A histidine on a helix of acylphosphatase is the only ring-bearing residue in the site considered here. The surface around it, formed by that helix and the neighbouring strands, is largely polar or charged, with isoleucines supplying some hydrophobic character.

Target sequence: MSDQRIHIFVTGKVQGVFFRQTLKTMAEKNNIFGWVKNLKDGRVEAVLEGNQEKISRMIEWSHGGPPNAQVEDVEIRNETFIGEFSKFDVLY

Starting nanobody: QVKLQQSGGGLVQPGGSLRLSCAASESVPNIVLRGWYRQAPGNQRELVATIFDSGRIKYADSVKGRFTISRDNAKNTVYLQMNNLEPGDTAVYYCNLYRWDGGGTLVEYWGQGTQVTVSS

The two are predicted to dock like this:
Amino acid sequence: MSDQRIHIFVTGKVQGVFFRQTLKTMAEKNNIFGWVKNLKDGRVEAVLEGNQEKISRMIEWSHGGPPNAQVEDVEIRNETFIGEFSKFDVLY
Amino acid sequence: QVKLQQSGGGLVQPGGSLRLSCAASESVPNIVLRGWYRQAPGNQRELVATIFDSGRIKYADSVKGRFTISRDNAKNTVYLQMNNLEPGDTAVYYCNLYRWDGGGTLVEYWGQGTQVTVSS
């Protein structure tokens, strides 16, 4: 399977619970590149580039998040794969 | 085109039970997840339960212990068993399905919705 790129938005009790840092750890374990950041409206936003099967695992993880998170929704958008990232960053 | 056909729902008293069904019109390859959302008037659609192709399940905190998601892949169907229903569970319930198509696009399908009303 070729590499894909998705853009997600996570709604719920997802800030201040180590969501971004744990997502970075999961992304690194799965060779997923991109970034994650907190939005002013309380959501978490991320871009994930990598292998299709590994992206599916990241989508699964994002529906639960870290232990103290309460995820109410995960919005998923397809994007064209660019291959522009060489690491996964937490953005502020 | 895959279609998701919902059935079940209706009017029930508090404490009652209902079972919702969501059948795909054909076998669907490369499923990532199937889930249930609900939407009450004036509210945003909210996640209720998700079952992943791996078999892992996630529930919203508000329904844990009362609702059970399950699947029957031979029938291309996902279910939501709803027990101990409360007035706050009143909503239109929607099923959804995400899959990878053959071109590497993540495609989303939604059912038509079914009303669940919990009142005395």

At the outset, the binder's CDR2 meets the helix: Phe52 rests against target Glu60 and that histidine, His63, while binder Ser54 hydrogen-bonds to Glu60. In CDR3, Trp100 lies between helix and strand, and Tyr98, Thr105 and Leu106 cover target Ile76 and Asn78.

Each step makes one or two swaps in the template, the best design so far. All structures are predicted, and every outcome comes from comparing modelled interfaces, not from measurement.

## Step 1: Gly104 and Leu106

Swapping Gly104 to Thr and Leu106 to Trp in CDR3 puts the binder far behind in the prediction. In the template, Gly104 grazes target Gln4 and Gln52, while Leu106 lies against target Ile76 and hydrogen-bonds through its backbone to Asn78. The variant cannot be placed reliably. Added bulk may crowd the loop, but neither swap can be blamed alone.

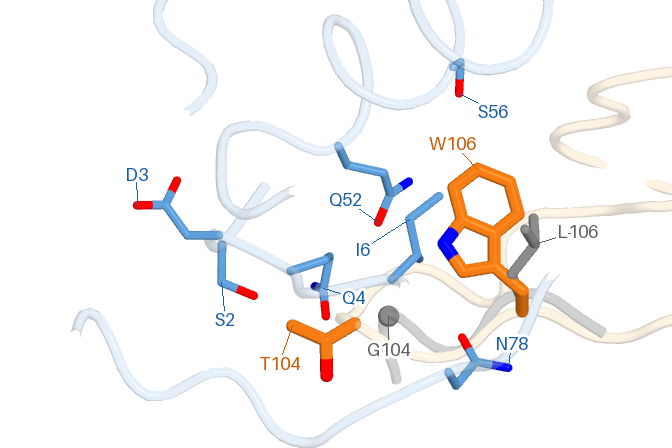
Gly104 to Thr and Leu106 to Trp, overlaid on the template's pose near target Gln4, Gln52 and Asn78, with old side chains gray, new ones orange and target residues blue. In every panel, a dashed line is a polar contact in that particular model; the discussion ignores those that don't recur across predictions.

## Step 2: Arg56

Changing Arg56 to Lys in CDR2 is expected to hurt greatly. The arginine leans on target Glu60, and with lysine the binding arrangement becomes uncertain. Both are positively charged, which suggests that arginine's longer reach or flat guanidinium group matters.

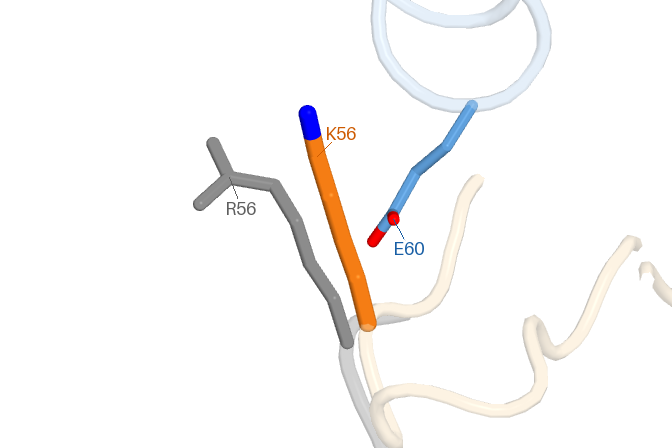
Arg56 to Lys beside target Glu60.

## Step 3: Trp100

The CDR3 swap Trp100 to Thr underperforms in silico. Tryptophan contacts target Gln4, Ile6, Gln52 and Ile55 and hydrogen-bonds to Ser56. Threonine reaches only Gln52, with which it forms a hydrogen bond. The backbones of binder Gly102 and Gly104 gain hydrogen bonds to target Ser2 and Gln52, respectively, but binder Leu106 leaves target Ile76. The new bonds apparently cannot compensate for the shorter side chain.

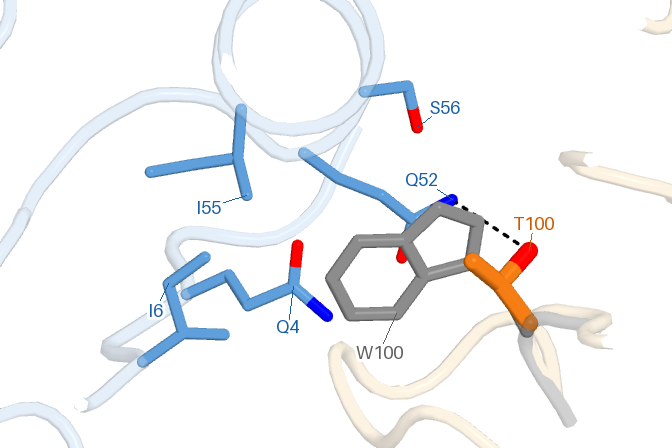
Trp100 to Thr among target Gln4, Ile6, Gln52, Ile55 and Ser56.

## Step 4: Val32 and Tyr98

Val32 to Tyr in CDR1, with Tyr98 to Asp in CDR3, gives a much poorer predicted binder. The original residues touch target Ser56 and Ile76, respectively, and no dependable complex emerges for their replacements. A large ring against the helix and a charge beside isoleucine are both plausible liabilities, which this step does not separate.

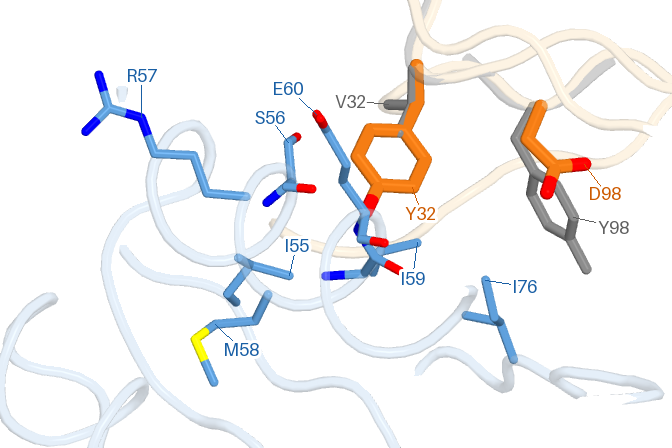
Val32 to Tyr and Tyr98 to Asp, overlaid on the template's pose near target Ser56, Ile59 and Ile76.

## Step 5: Phe52

Predicted binding is reduced by swapping Phe52 to Leu in CDR2. Phenylalanine spans target Glu60 and His63, whereas leucine keeps only Glu60. Binder Ser54 and Arg56 also lose their hold on that glutamate. Although binder Leu33, Tyr37 and Leu47 gain contact with target His63, Asp73 and Glu72, respectively, the flat ring seems to seat CDR2 better.

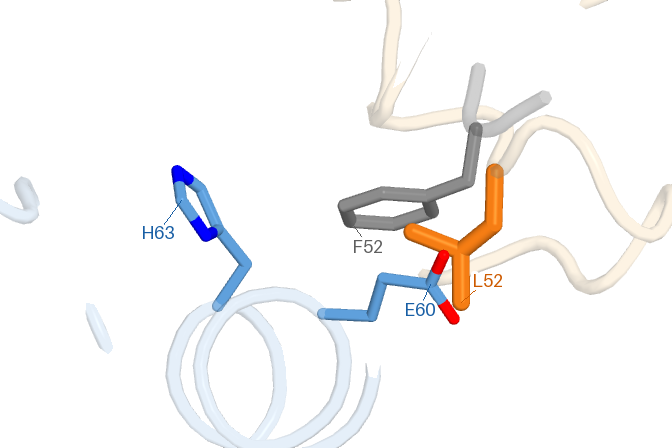
Phe52 to Leu beside target Glu60 and His63.

## Step 6: Trp100

Trp100 to Asp in CDR3 comes out far behind in the prediction. The indole's contacts from target Gln4 and Ile6 across to Ser56 are given up, and the variant has no trustworthy placement. Aspartate is probably too short to span this space, and its charge would be costly to bury.

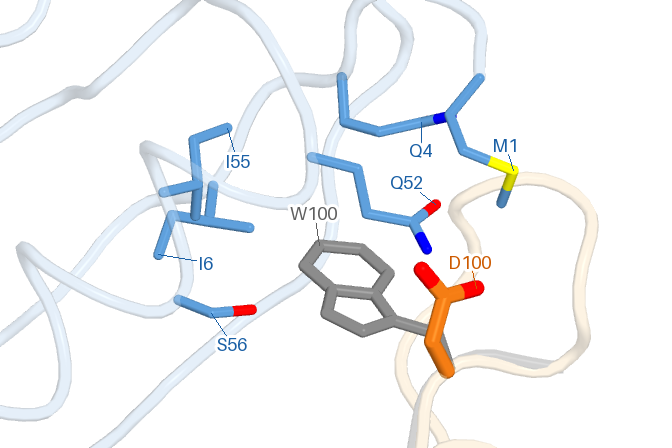
Trp100 to Asp, overlaid on the template's pose among target Gln4, Ile6, Gln52, Ile55 and Ser56.

## Step 7: Leu33

With Leu33 to His in CDR1, the design underperforms badly in silico. Leucine only brushes target Ile59 and His63, yet the histidine variant's position is unresolved. Such light contacts do not explain the loss, though a polar ring might disturb the loop's own packing.

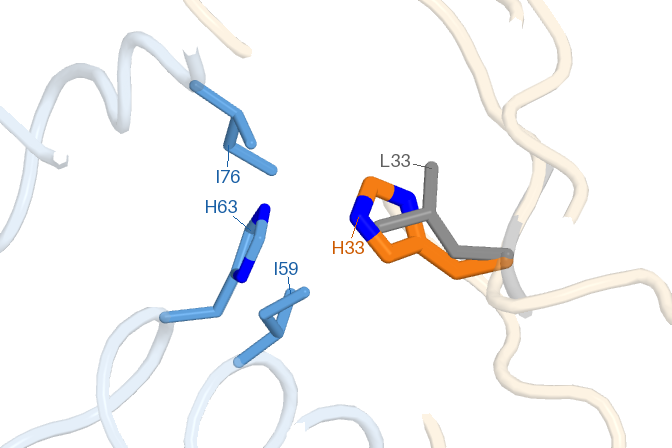
Leu33 to His, overlaid on the template's pose near target Ile59, His63 and Ile76.

## Step 8: Phe52

Swapping Phe52 to Arg in CDR2 sharply reduces predicted binding. Arginine could in principle pair with target Glu60, but no convincing complex appears. As with leucine, the loss may reflect removal of the phenyl ring that covers target Glu60 and His63, here compounded by extra positive charge near binder Arg56.

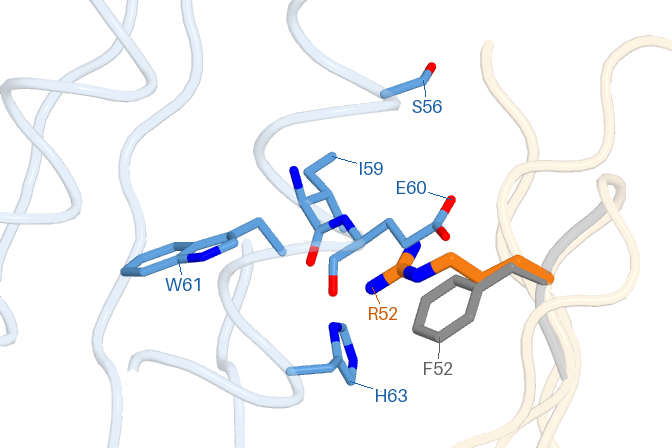
Phe52 to Arg, overlaid on the template's pose near target Ile59, Glu60 and His63.

## Step 9: Thr50 and Lys58

Together, Thr50 to Val and Lys58 to Gly in CDR2 are expected to hurt severely. Thr50 skims target His63 and Lys58 rests on target Gly64, while the variant's contacts are too uncertain to read. Valine removes a hydroxyl, and glycine removes a side chain and loosens the backbone. Either could be responsible.

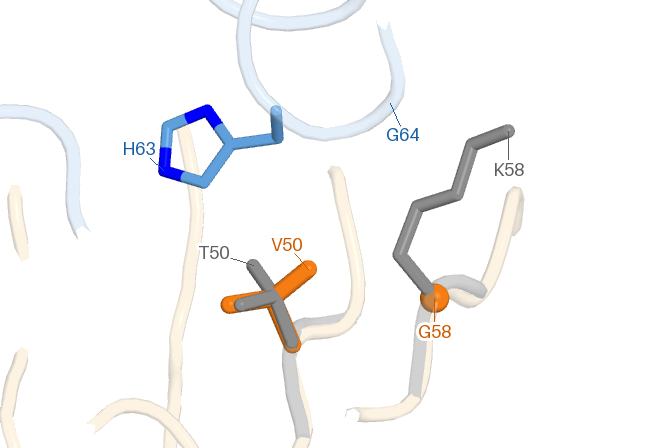
Thr50 to Val and Lys58 to Gly, overlaid on the template's pose beside target His63 and Gly64.

## Step 10: Gly104

Gly104 to Asp in CDR3 makes a far poorer predicted binder. Glycine has only marginal contact with target Gln4 and Gln52, and the aspartate variant finds no clear orientation. The loop may need glycine's small size or backbone freedom, a reading also consistent with step 1.

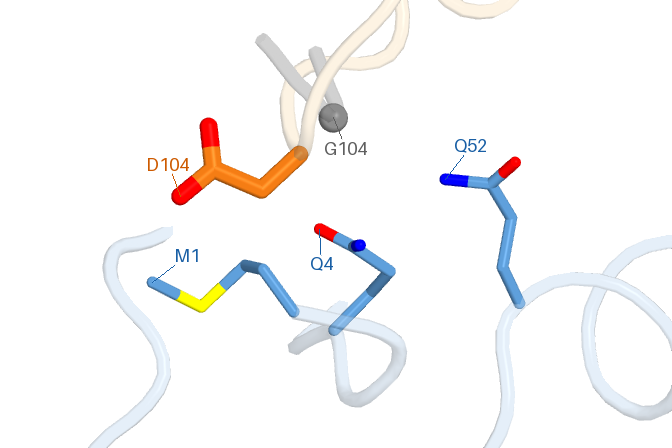
Gly104 to Asp near target Met1, Gln4 and Gln52.

## Step 11: Val32

On its own, Val32 to Tyr in CDR1 falls far behind in the prediction. Valine sits against target Ser56, where tyrosine probably lacks room, and the modelled complex becomes unreliable. This swap could account for step 4, leaving the effect of binder Tyr98 to Asp unknown.

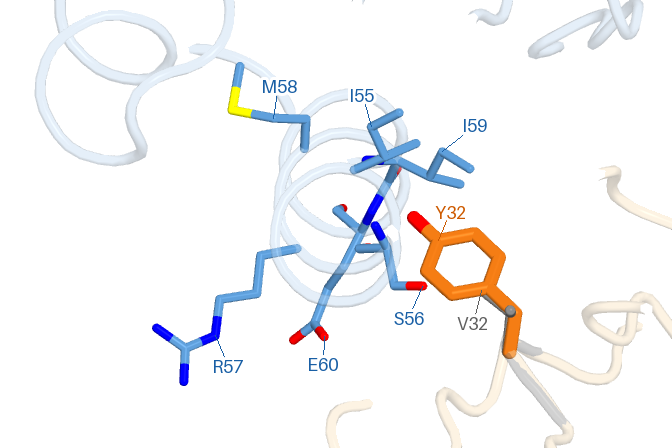
Val32 to Tyr, overlaid on the template's pose near target Ser56, Arg57, Ile59 and Glu60.

## Step 12: Trp100

Trp100 to His in CDR3 outperforms the starting design in silico and becomes the template. Histidine gives up contact with target Ile6 and Ile55 but stays against Gln52 and keeps the hydrogen bond to Ser56. It adds hydrogen bonds to target Gln4 and the backbone of Gln52. Taken with threonine and aspartate, this suggests that the position favors a ring able to reach these polar partners, with hydrophobic bulk mattering less.

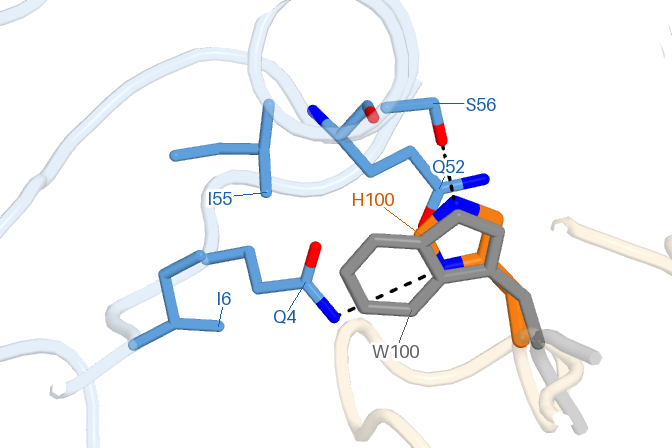
Trp100 to His among target Gln4, Ile6, Gln52, Ile55 and Ser56.

## Step 13: Val32 and Leu33

Combining Val32 to Tyr with Leu33 to Ile in CDR1 greatly reduces predicted binding. The template's valine meets target Ser56 and its leucine lightly touches target Ile59 and His63, but the variant cannot be positioned with confidence. Tyrosine is the likely cause, given step 11, and isoleucine does not rescue it.

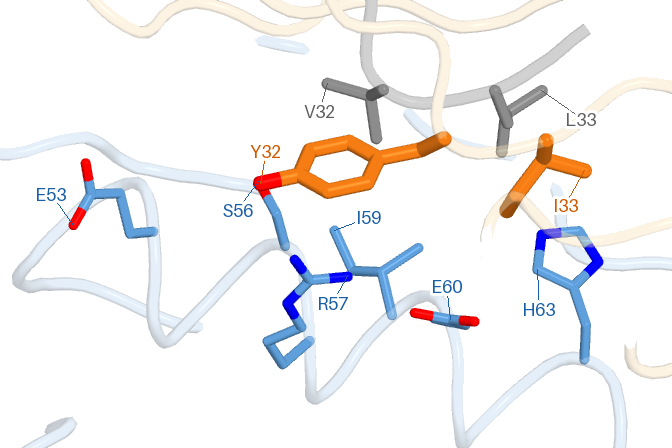
Val32 to Tyr and Leu33 to Ile near target Ser56, Ile59 and His63.

## Step 14: Phe52 and Gly102

Phe52 to Tyr in CDR2, alongside Gly102 to Thr in CDR3, underperforms by a wide margin in silico. Phe52 covers target Glu60 and His63, and Gly102 just reaches target Ser2. No credible arrangement is found after the swaps. The tyrosine hydroxyl may fit poorly, or threonine may constrain the loop; neither is tested alone.

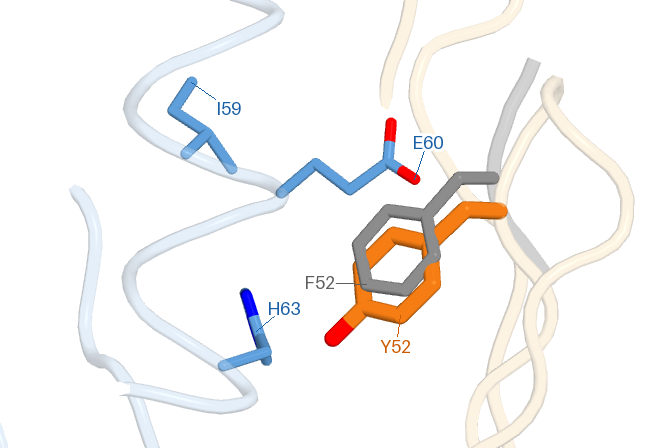
Phe52 to Tyr beside target Ile59, Glu60 and His63.

## Step 15: Gly103

Swapping Gly103 to His in CDR3 is expected to help, and it joins His100 in the template. Both the old and new residues merely graze target Ser2, so the contacts do not explain the gain.

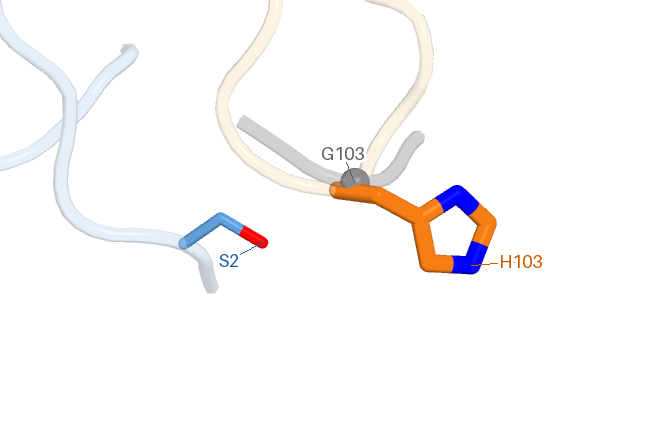
Gly103 to His near target Ser2.

## Step 16: Arg34 and Ser54

Arg34 to Thr in CDR1, with Ser54 to Thr in CDR2, comes out far ahead in the prediction, and both swaps are kept. Position 34 makes no consistent target contact before or after. Thr54 preserves the hydrogen bond to target Glu60 and also leans against target Arg57, plausibly through its added methyl group.

In the binder's framework, Tyr37 and Arg45 now meet target Asp73, and Tyr37 hydrogen-bonds to the backbone of target Val74. Binder Val32 and Arg56 lose their packing against target Ile59 and Glu60, respectively. The nanobody may be settling differently on the target, but neither swap can be credited alone.

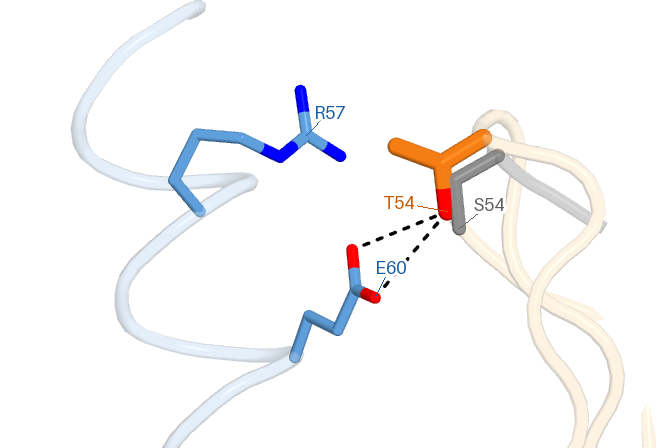
Ser54 to Thr beside target Arg57 and Glu60.

## The resulting design

The best design overall carries Arg34 to Thr, Ser54 to Thr, Trp100 to His and Gly103 to His. It is a far better predicted binder than the starting nanobody, and its interface is modelled with confidence.

Final sequence: QVKLQQSGGGLVQPGGSLRLSCAASESVPNIVLTGWYRQAPGNQRELVATIFDTGRIKYADSVKGRFTISRDNAKNTVYLQMNNLEPGDTAVYYCNLYRHDGHGTLVEYWGQGTQVTVSS

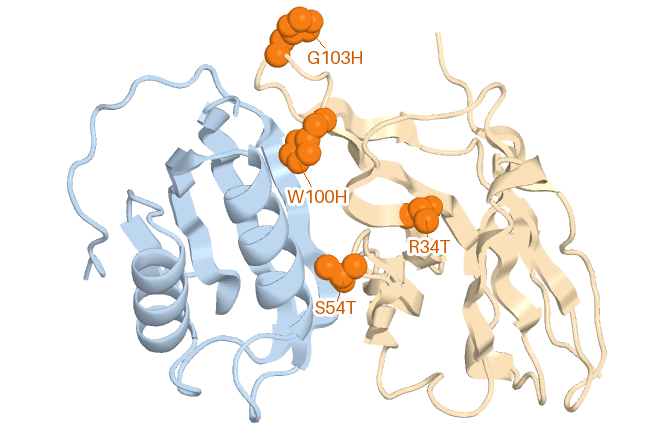
The whole final complex, with the target pale blue, the binder pale orange and side chains that differ from the start as orange spheres.

## What the target wants

Along the target helix, the predictions favor binder Phe52 over target Glu60 and His63, a compact Val32 against target Ser56, and a small hydroxyl side chain at binder position 54 bonding to Glu60. Binder Asp53 and Arg56 form salt bridges with target Arg57 and Glu60, respectively, though each also lies near a like charge.

In CDR3, they favor a hydrogen-bonding ring at position 100, with histidine linking target Gln4, Gln52 and Ser56. Binder Tyr98 and Leu106 give hydrophobic cover to target Ile76. Framework Tyr37, Arg45 and Leu47 extend the interface along target Glu72 to Val74. Binder His103 and the pairing of Thr34 with Thr54 are also favored, for less certain reasons.

In the binder, the predictions disfavor tyrosine at 32, histidine at 33, leucine or arginine at 52, lysine at 56, threonine or aspartate at 100, and aspartate at 104. Light contact is no assurance that a position tolerates change, as Leu33 and Gly104 illustrate.